**Reading a Binder Against an Aromatic Patch on an AAA ATPase**

The site we are looking at poses a mixed chemical problem. It offers a binder broad aromatic side chains and a few small greasy ones, which want nonpolar cover. Threaded between them are exposed backbone groups, which want hydrogen bonds. A good partner has to satisfy both at once. The target is an AAA ATPase from the Terrabacteria group, and the chain shown may be one domain of it. All the structures and binding results here are computed by a model; none is measured.

Target sequence: MIISEVSQGQKAPYSVSGTVLTVGTVAIDLQERQQSVQNVVNVCLDNQLQTMAEGLGAWYVATIVIPPRQRQLTPTGELDEDENEIMTEIGLPLDTNRVELRLWGLPQAYNQESIPEESNEEVSE

Starting binder, a minibinder of 74 residues: NNYLDYSKEIAEEALEQGSYPYSEEREEEYKEIAEYYIEKYGSEKAIEKMKKIVKKNPNLKFLIEYLEELKKRQ

On the target, the patch centers on Trp59, Tyr60 and Trp104, with Leu49, Leu56 and Ala58 beside them. The starting binder meets it with its first helix, the loop after that helix, and the start of its second helix. Binder Pro21 lies across much of the patch, while binder Ile10, Glu13, Ala14 and Gln17 line up along the first helix. This design is our first baseline. Each variant is compared with the baseline of the moment and replaces it only if it is predicted to bind better.

1. The first variant puts methionine in place of Gly18 and phenylalanine in place of Ser23, both in the loop between the helices. This double mutation vs. the baseline, predicted binding: a large advantage to the baseline, which stays. In the baseline, the backbone of Gly18 hydrogen-bonds to target Trp104, and Ser23 rests against target Leu56. The variant gives no placement we can trust, so its contacts can't be read. Two small residues become bulky ones, and crowding is a reasonable guess, but the pair can't be separated.

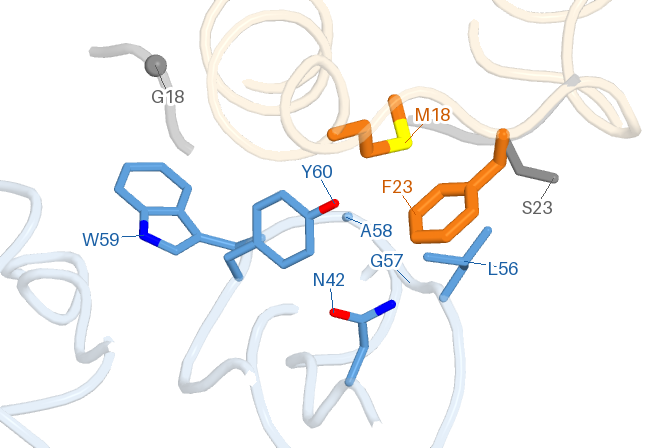
Close-up of methionine in place of Gly18 and phenylalanine in place of Ser23, with the old side chains gray, the new ones orange, and target residues including Leu56, Trp59 and Tyr60 blue. These views use one predicted model apiece and draw its polar contacts as dashes; the text counts only contacts that most of the models share.

2. Next, arginine in place of Tyr6, in the binder's first loop, together with glycine in place of Arg26, in the second helix. The two mutations leave the binder a far weaker binder, by prediction, and the baseline stands. Tyr6 only grazes target Asn47 and Gln48. Arg26 does more: its side chain hydrogen-bonds to the backbone of target Gly57. Glycine has no side chain to make that bond, which probably hurts, though the model finds no dependable pose and the arginine at position 6 may share the blame.

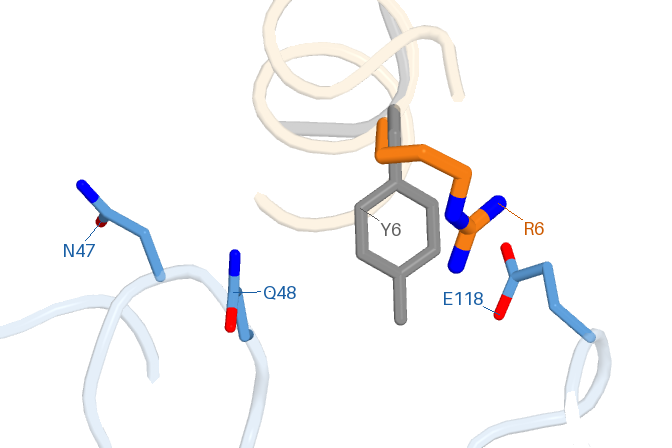
Close-up of arginine in place of Tyr6, with target Asn47, Gln48 and Glu118.

3. Here we have isoleucine in place of Tyr6. Basically, this mutation pushes predicted binding upward, and the variant becomes the baseline. The tyrosine has only glancing contact with target Asn47 and Gln48, whereas Ile6 settles against Asn47 and Ala58. A likely reason is that a smaller, fully nonpolar side chain suits the greasy surface of Ala58.

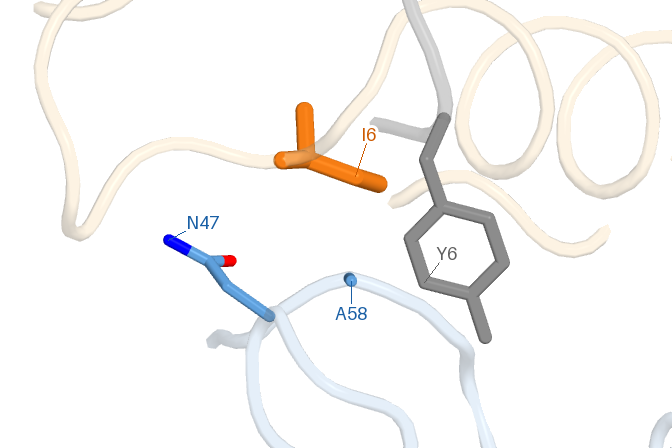
Close-up of isoleucine in place of Tyr6, with target Asn47 and Ala58.

4. Now lysine in place of Ser19, in the loop between the helices. Lysine vs. the baseline, predicted binding: a large advantage to the baseline, which is kept. Ser19 sits right on target Trp59, touching it and hydrogen-bonding to it, while its backbone pairs with the backbone of target Tyr60. With lysine, no reliable pose emerges. A long, charged side chain is probably a poor match for a close-packed spot beside an aromatic ring.

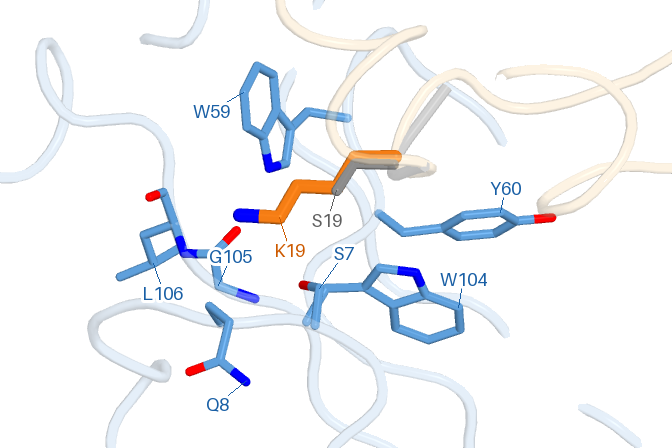
Close-up of lysine in place of Ser19, with target residues including Ser7, Trp59, Tyr60 and Trp104.

5. This variant carries asparagine in place of Tyr3, near the start of the binder. The mutation leaves the binder a stronger binder, as predicted, and it becomes the baseline. Neither the tyrosine nor the asparagine holds any lasting contact with the target. The contacts simply don't explain the gain.

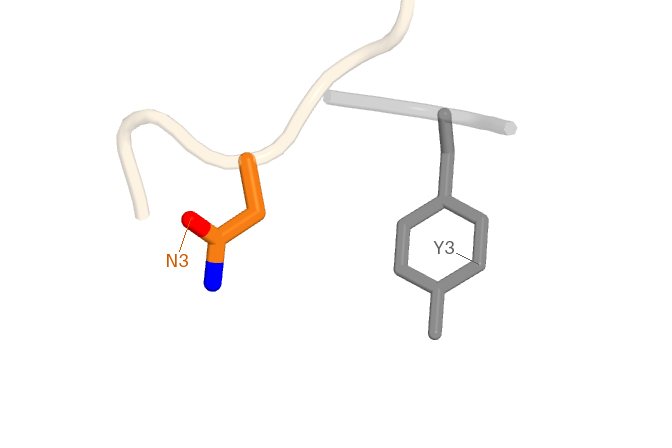
Close-up of asparagine in place of Tyr3, with no target residue close enough to be drawn.

6. Phenylalanine in place of Tyr30 comes next, in the second helix and away from the target. Basically, it pushes predicted binding downward, and the baseline holds. The mutation removes a hydroxyl group, but neither side chain has a steady partner on the target. The one recorded change is at a distance: the backbone of binder Leu4 loses its hydrogen bond to target Asn47. Whether that causes the drop is unclear.

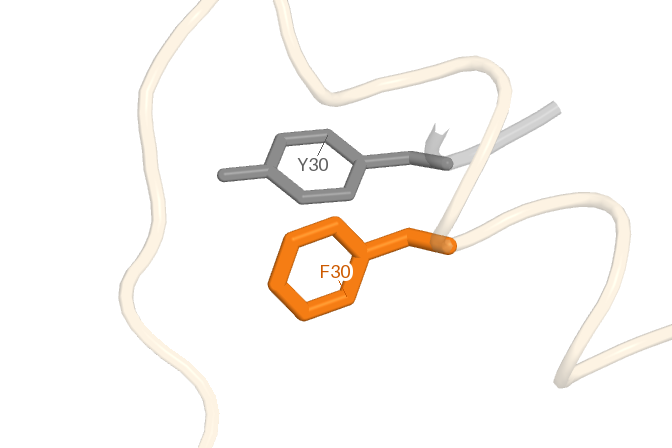
Close-up of phenylalanine in place of Tyr30, with no target residue close enough to be drawn.

7. Two mutations together: leucine in place of Tyr20, in the loop between the helices, and phenylalanine in place of Ile38, in the second helix. The pair vs. the baseline, predicted binding: advantage to the variant, which is carried forward. Tyr20 lies against target Ala58, while Leu20 touches Ala58 and Tyr60 only lightly. Position 38 has no steady contact either way. Elsewhere, binder Ile10 now reaches target Trp59, Ser23 covers Leu56, and the backbone of Tyr22 bonds to Tyr60. In exchange, Leu4 loses its backbone bond to Asn47, Ile6 leaves Ala58, and Gln17 leaves Trp59. The extra cover on Trp59 may help, but neither mutation can claim the credit.

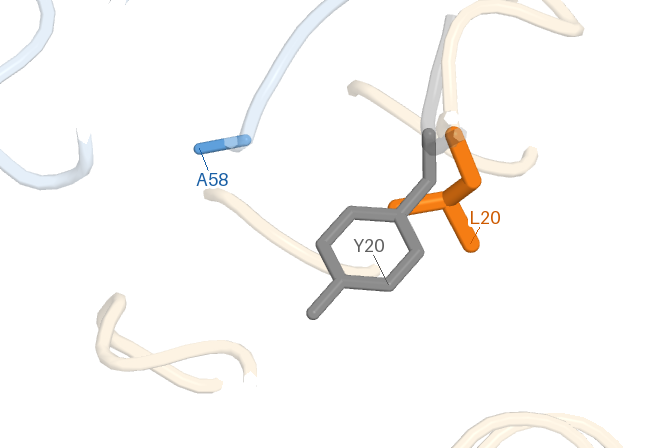
Close-up of leucine in place of Tyr20, with target Ala58.

8. Another pair: asparagine in place of Asp5, in the first loop, and phenylalanine in place of Tyr30, the mutation from variant 6, now in a different background. Together they leave the binder a stronger binder, on the model's prediction, and this becomes the baseline. Asn5 keeps the backbone hydrogen bond to target Asn47 but gives up the packing there. Phe30 still touches nothing steadily. The notable gain is at binder Gln17, whose side chain now hydrogen-bonds to target Ser7 and to the backbone of Gly105. Against that, Pro21 leaves Cys44, Ser23 leaves Leu56, and Tyr22 loses its backbone bond to Tyr60. The new polar contacts may outweigh the losses, but we can't say which mutation matters.

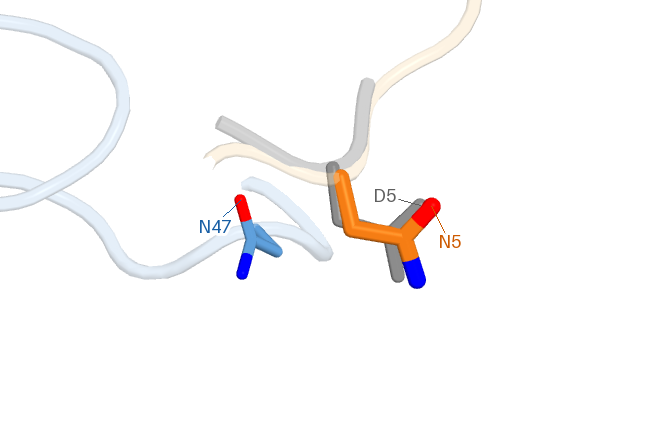
Close-up of asparagine in place of Asp5, with target Asn47.

9. Serine in place of Glu13, in the first helix, is paired with histidine in place of Arg26, in the second. Basically, the pair pushes predicted binding sharply downward, so the baseline remains. Glu13 packs against target Trp59, and its side chain bonds to the backbone of Gln108; Ser13 merely brushes Trp59. Arg26 covers target Leu56 and bonds to the backbone of Gly57; His26 does neither steadily. Binder Asn2 also comes away from Leu56. Both new side chains are shorter, which probably costs reach, but this variant can't divide the loss between them.

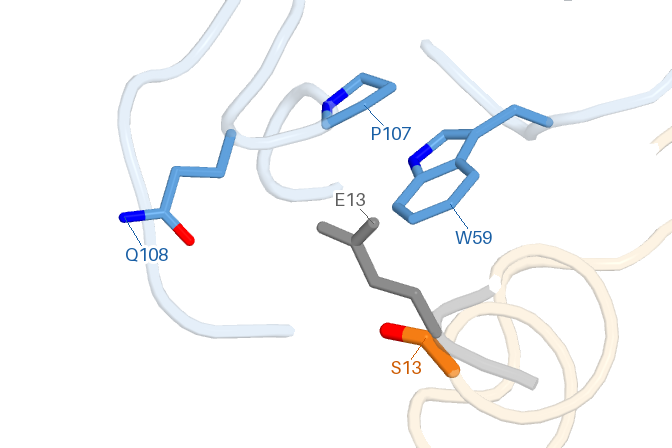
Close-up of serine in place of Glu13, with target Trp59, Pro107 and Gln108.

10. Back to the loop, with glycine in place of Ser19. Glycine vs. the baseline, predicted binding: a large advantage to the baseline, which is retained. The backbone pairing with target Tyr60 survives, but the packing on Trp59 goes. Gln17 also loses its hydrogen bonds to Ser7 and Gly105, although Asn5 now packs on Asn47. Glycine has no side chain to cover the aromatic ring, and that is the likeliest reason.

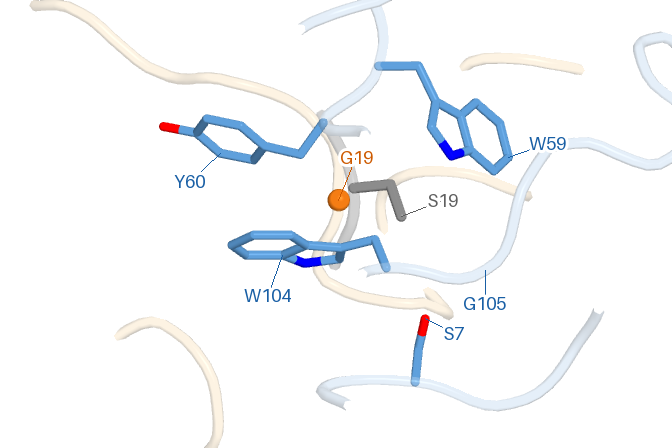
Close-up of glycine in place of Ser19, with target residues including Ser7, Trp59, Tyr60 and Trp104.

11. Aspartate in place of Glu13 keeps the negative charge on a shorter side chain. It leaves the binder an equally good binder, by prediction, and the baseline is unchanged. Asp13 still packs on target Trp59 but loses the bond to the backbone of Gln108. Gln17 moves onto Trp59 and gives up its contacts with Ser7 and Gly105. The bond to Gln108 therefore looks dispensable, at least when Trp59 stays covered.

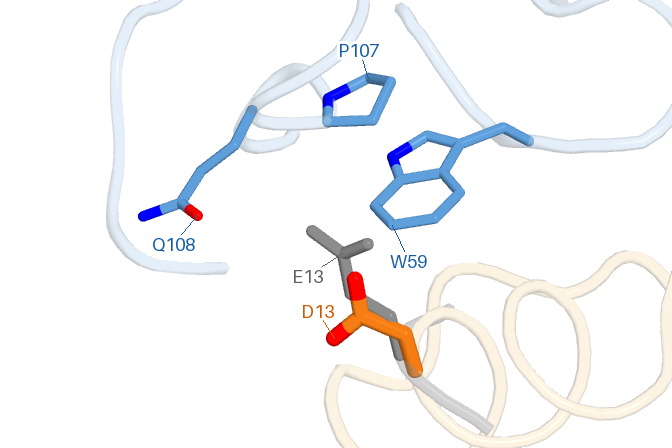
Close-up of aspartate in place of Glu13, with target Trp59, Pro107 and Gln108.

12. This variant combines lysine in place of Asn5 with asparagine in place of Ser19. Basically, the combination pushes predicted binding strongly downward, and the baseline stays put. Lys5 loses the backbone bond to target Asn47 and just skims that residue and Gln48. Asn19, by contrast, looks busy: it bonds to Ser7, packs on Trp59 and Trp104, and keeps the backbone pairing with Tyr60. Among the neighbors, Leu4 gains a backbone bond to Asn47 as Asn3 loses one, and Asn2 lets go of Leu56. The contact picture doesn't account for so large a drop.

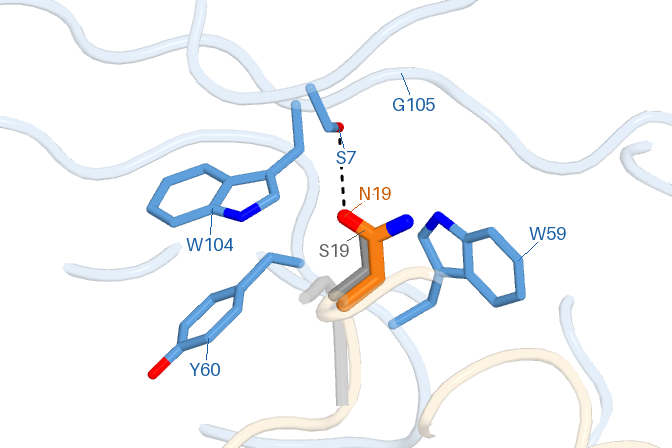
Close-up of asparagine in place of Ser19, with target residues including Ser7, Trp59, Tyr60 and Trp104.

13. Histidine in place of Arg26 now appears alone. Histidine vs. the baseline, predicted binding: a large advantage to the baseline, which stands. The packing on target Leu56 and the side-chain bond to the backbone of Gly57 both vanish, and Asn2 leaves Leu56 too. Ile6 gains Ala58, evidently too little to compensate. Histidine is shorter than arginine and probably can't serve both partners. This single mutation is enough for a large predicted loss, which casts light back on variant 9.

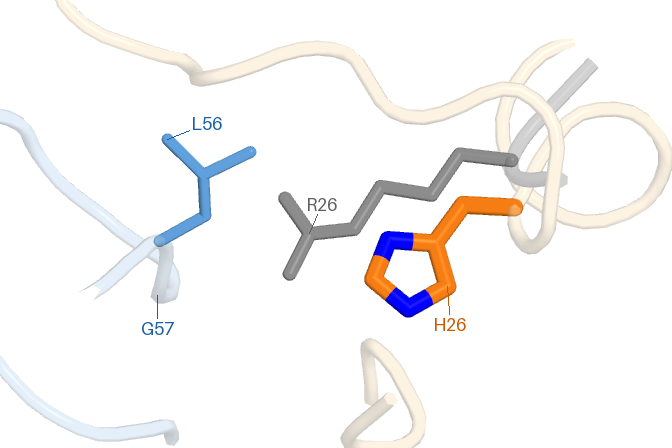
Close-up of histidine in place of Arg26, with target Leu56 and Gly57.

14. Glycine in place of Asn3 joins asparagine in place of Ser19. The two leave the binder a much weaker binder, again as predicted, and the baseline is kept. Gly3 preserves the backbone bond to target Asn47. Asn19 bonds to Ser7 and to the backbone of Gly105, and packs on Trp59 and Trp104. Yet Gln17 loses its own contacts with Ser7 and Gly105, so the newcomer may be replacing good contacts rather than adding to them. Asn19 has still not been tried alone.

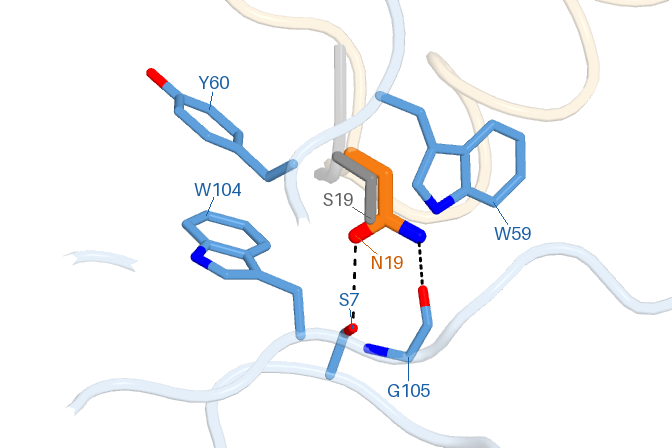
Close-up of asparagine in place of Ser19, here tried alongside glycine in place of Asn3, with target residues including Ser7, Trp59, Trp104 and Gly105.

15. Methionine in place of Ile10, in the first helix, comes with lysine in place of Leu20, in the following loop. Basically, the pair pushes predicted binding a long way downward, and the baseline continues. Ile10 packs on target Leu49 and Trp59; Leu20 lightly touches Ala58 and Tyr60. The variant yields no pose worth reading. A charge at position 20, beside nonpolar Ala58, is one plausible problem, but the methionine can't be cleared.

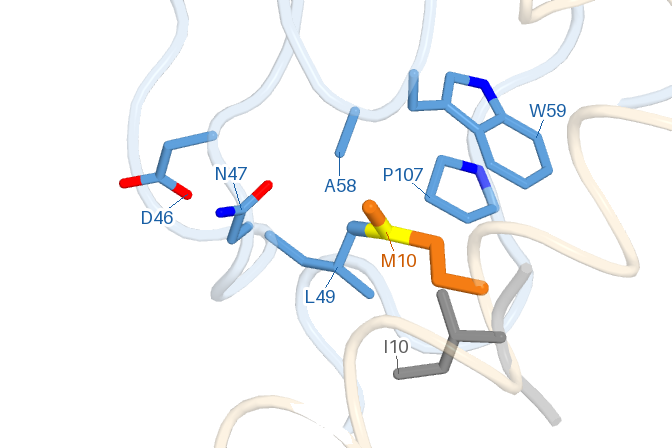
Close-up of methionine in place of Ile10, with target residues including Leu49, Ala58 and Trp59.

16. Valine in place of Leu20 is a smaller step. Valine vs. the baseline, predicted binding: advantage to the baseline, which remains. Val20 makes the same light contacts with target Ala58 and Tyr60. What changes is next door, where binder Pro21 loses its packing on Trp59. The smaller side chain may let the loop settle differently, though that is only an inference.

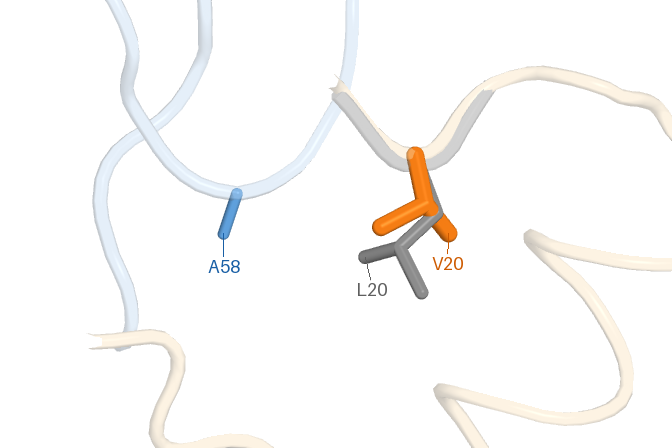
Close-up of valine in place of Leu20, with target Ala58.

17. Asparagine in place of Glu13 removes the charge but stays polar. It leaves the binder an equally good binder, according to the prediction, so the baseline doesn't change. Asn13 makes only slight contact with target Trp59 and loses the bond to Gln108, while Ile6 picks up Ala58. That gain may offset the loss. Position 13 seems not to depend on its negative charge.

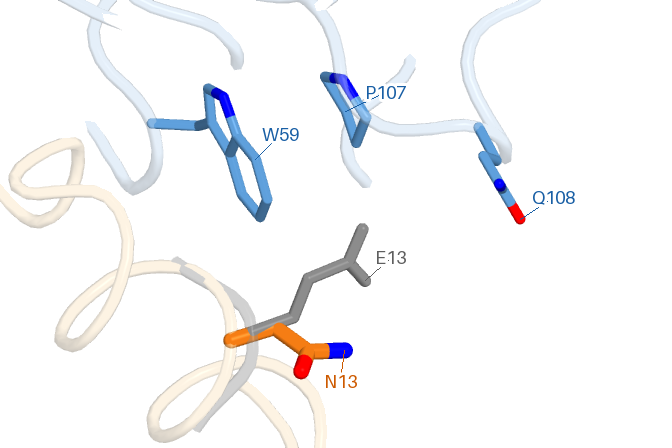
Close-up of asparagine in place of Glu13, with target Trp59, Pro107 and Gln108.

18. Leucine in place of Ile6 swaps one nonpolar side chain for another of the same size. Basically, it pushes predicted binding downward, and the baseline holds its place. Leu6 packs on target Leu49 and Ala58 but leaves Asn47. Nearby, Asn5 loses its backbone bond to Asn47, and Asn2 loses Leu56. The different shape may disturb this loop, costing more than the new greasy contacts return.

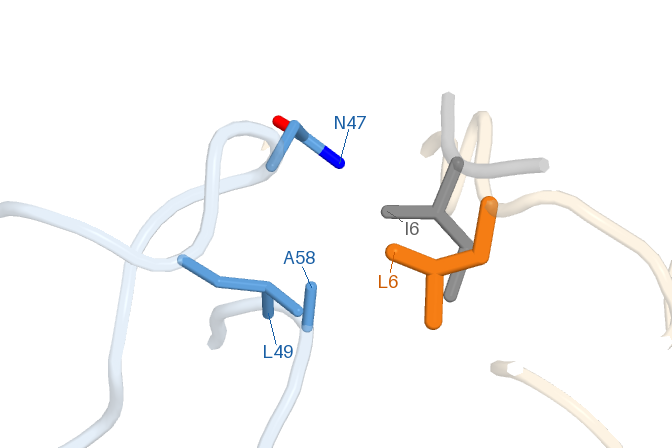
Close-up of leucine in place of Ile6, with target Asn47, Leu49 and Ala58.

19. Finally, isoleucine in place of Pro21 and alanine in place of Ser23, both in the loop between the helices. The pair vs. the baseline, predicted binding: a large advantage to the baseline. Ile21 still covers much of the patch, adding Cys44 and a backbone pairing with target Ala58 but leaving Leu56. Ala23 loses a light touch on Leu56. Farther off, Asn5 loses its backbone bond to Asn47, and Gln17 its bond to the backbone of Gly105. Those losses may contribute, but the contacts don't fully explain the size of the drop.

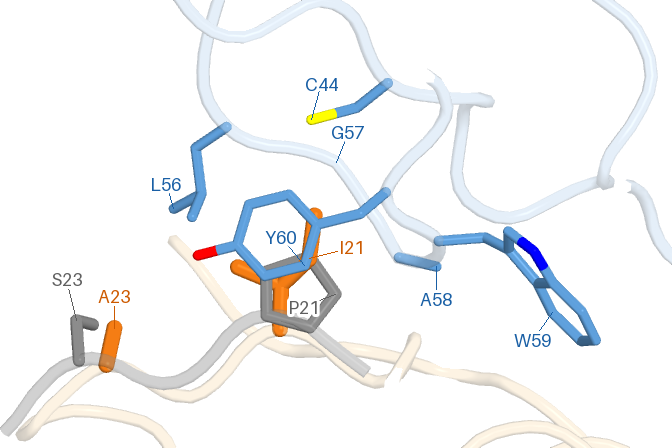
Close-up of isoleucine in place of Pro21 and alanine in place of Ser23, with target residues including Leu56, Ala58, Trp59 and Tyr60.

The best design overall is therefore variant 8. It differs from the start by Asn3, Asn5, Ile6, Leu20, Phe30 and Phe38, and it is predicted to bind far better than the starting binder.

Final binder sequence: NNNLNISKEIAEEALEQGSLPYSEEREEEFKEIAEYYFEKYGSEKAIEKMKKIVKKNPNLKFLIEYLEELKKRQ

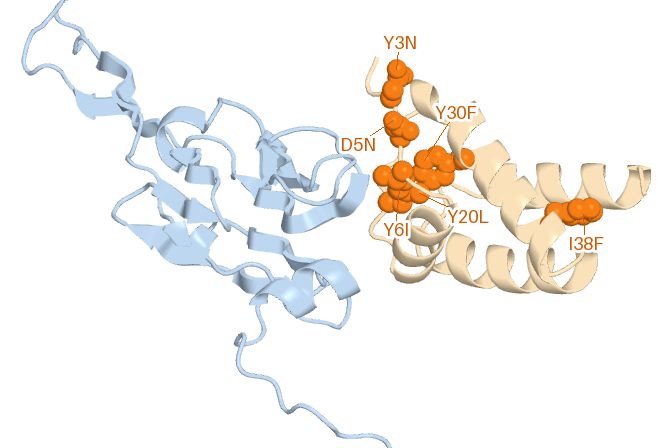
The whole final complex, with the target pale blue, the binder pale orange, and the side chains that differ from the start shown as orange spheres.

So what does this target want from a binder? The predictions favor arginine at position 26, long enough to cover target Leu56 and bond to the backbone of Gly57; histidine alone costs a great deal. They favor a small serine at position 19, against Trp59. Glycine and lysine both fail there on their own, and asparagine appears only in losing pairs. At position 6 they favor isoleucine over both tyrosine and leucine, so shape counts as well as greasiness. At position 20 leucine is preferred to valine, while its advantage over tyrosine rests on a paired change.

Position 13 is more forgiving: glutamate, aspartate and asparagine come out level. Pro21, Ile10 and Gly18 all sit at the heart of the interface and are best left alone, though each was changed only alongside another residue. Asparagine at position 3 is favored for reasons the contacts don't show, and the value of Asn5, Phe30 and Phe38 can't be separated from their partners. Above all, avoid disturbing the snug loop against Trp59 and Tyr60, avoid giving up Arg26, and don't assume that a variant with more contacts is predicted to bind better.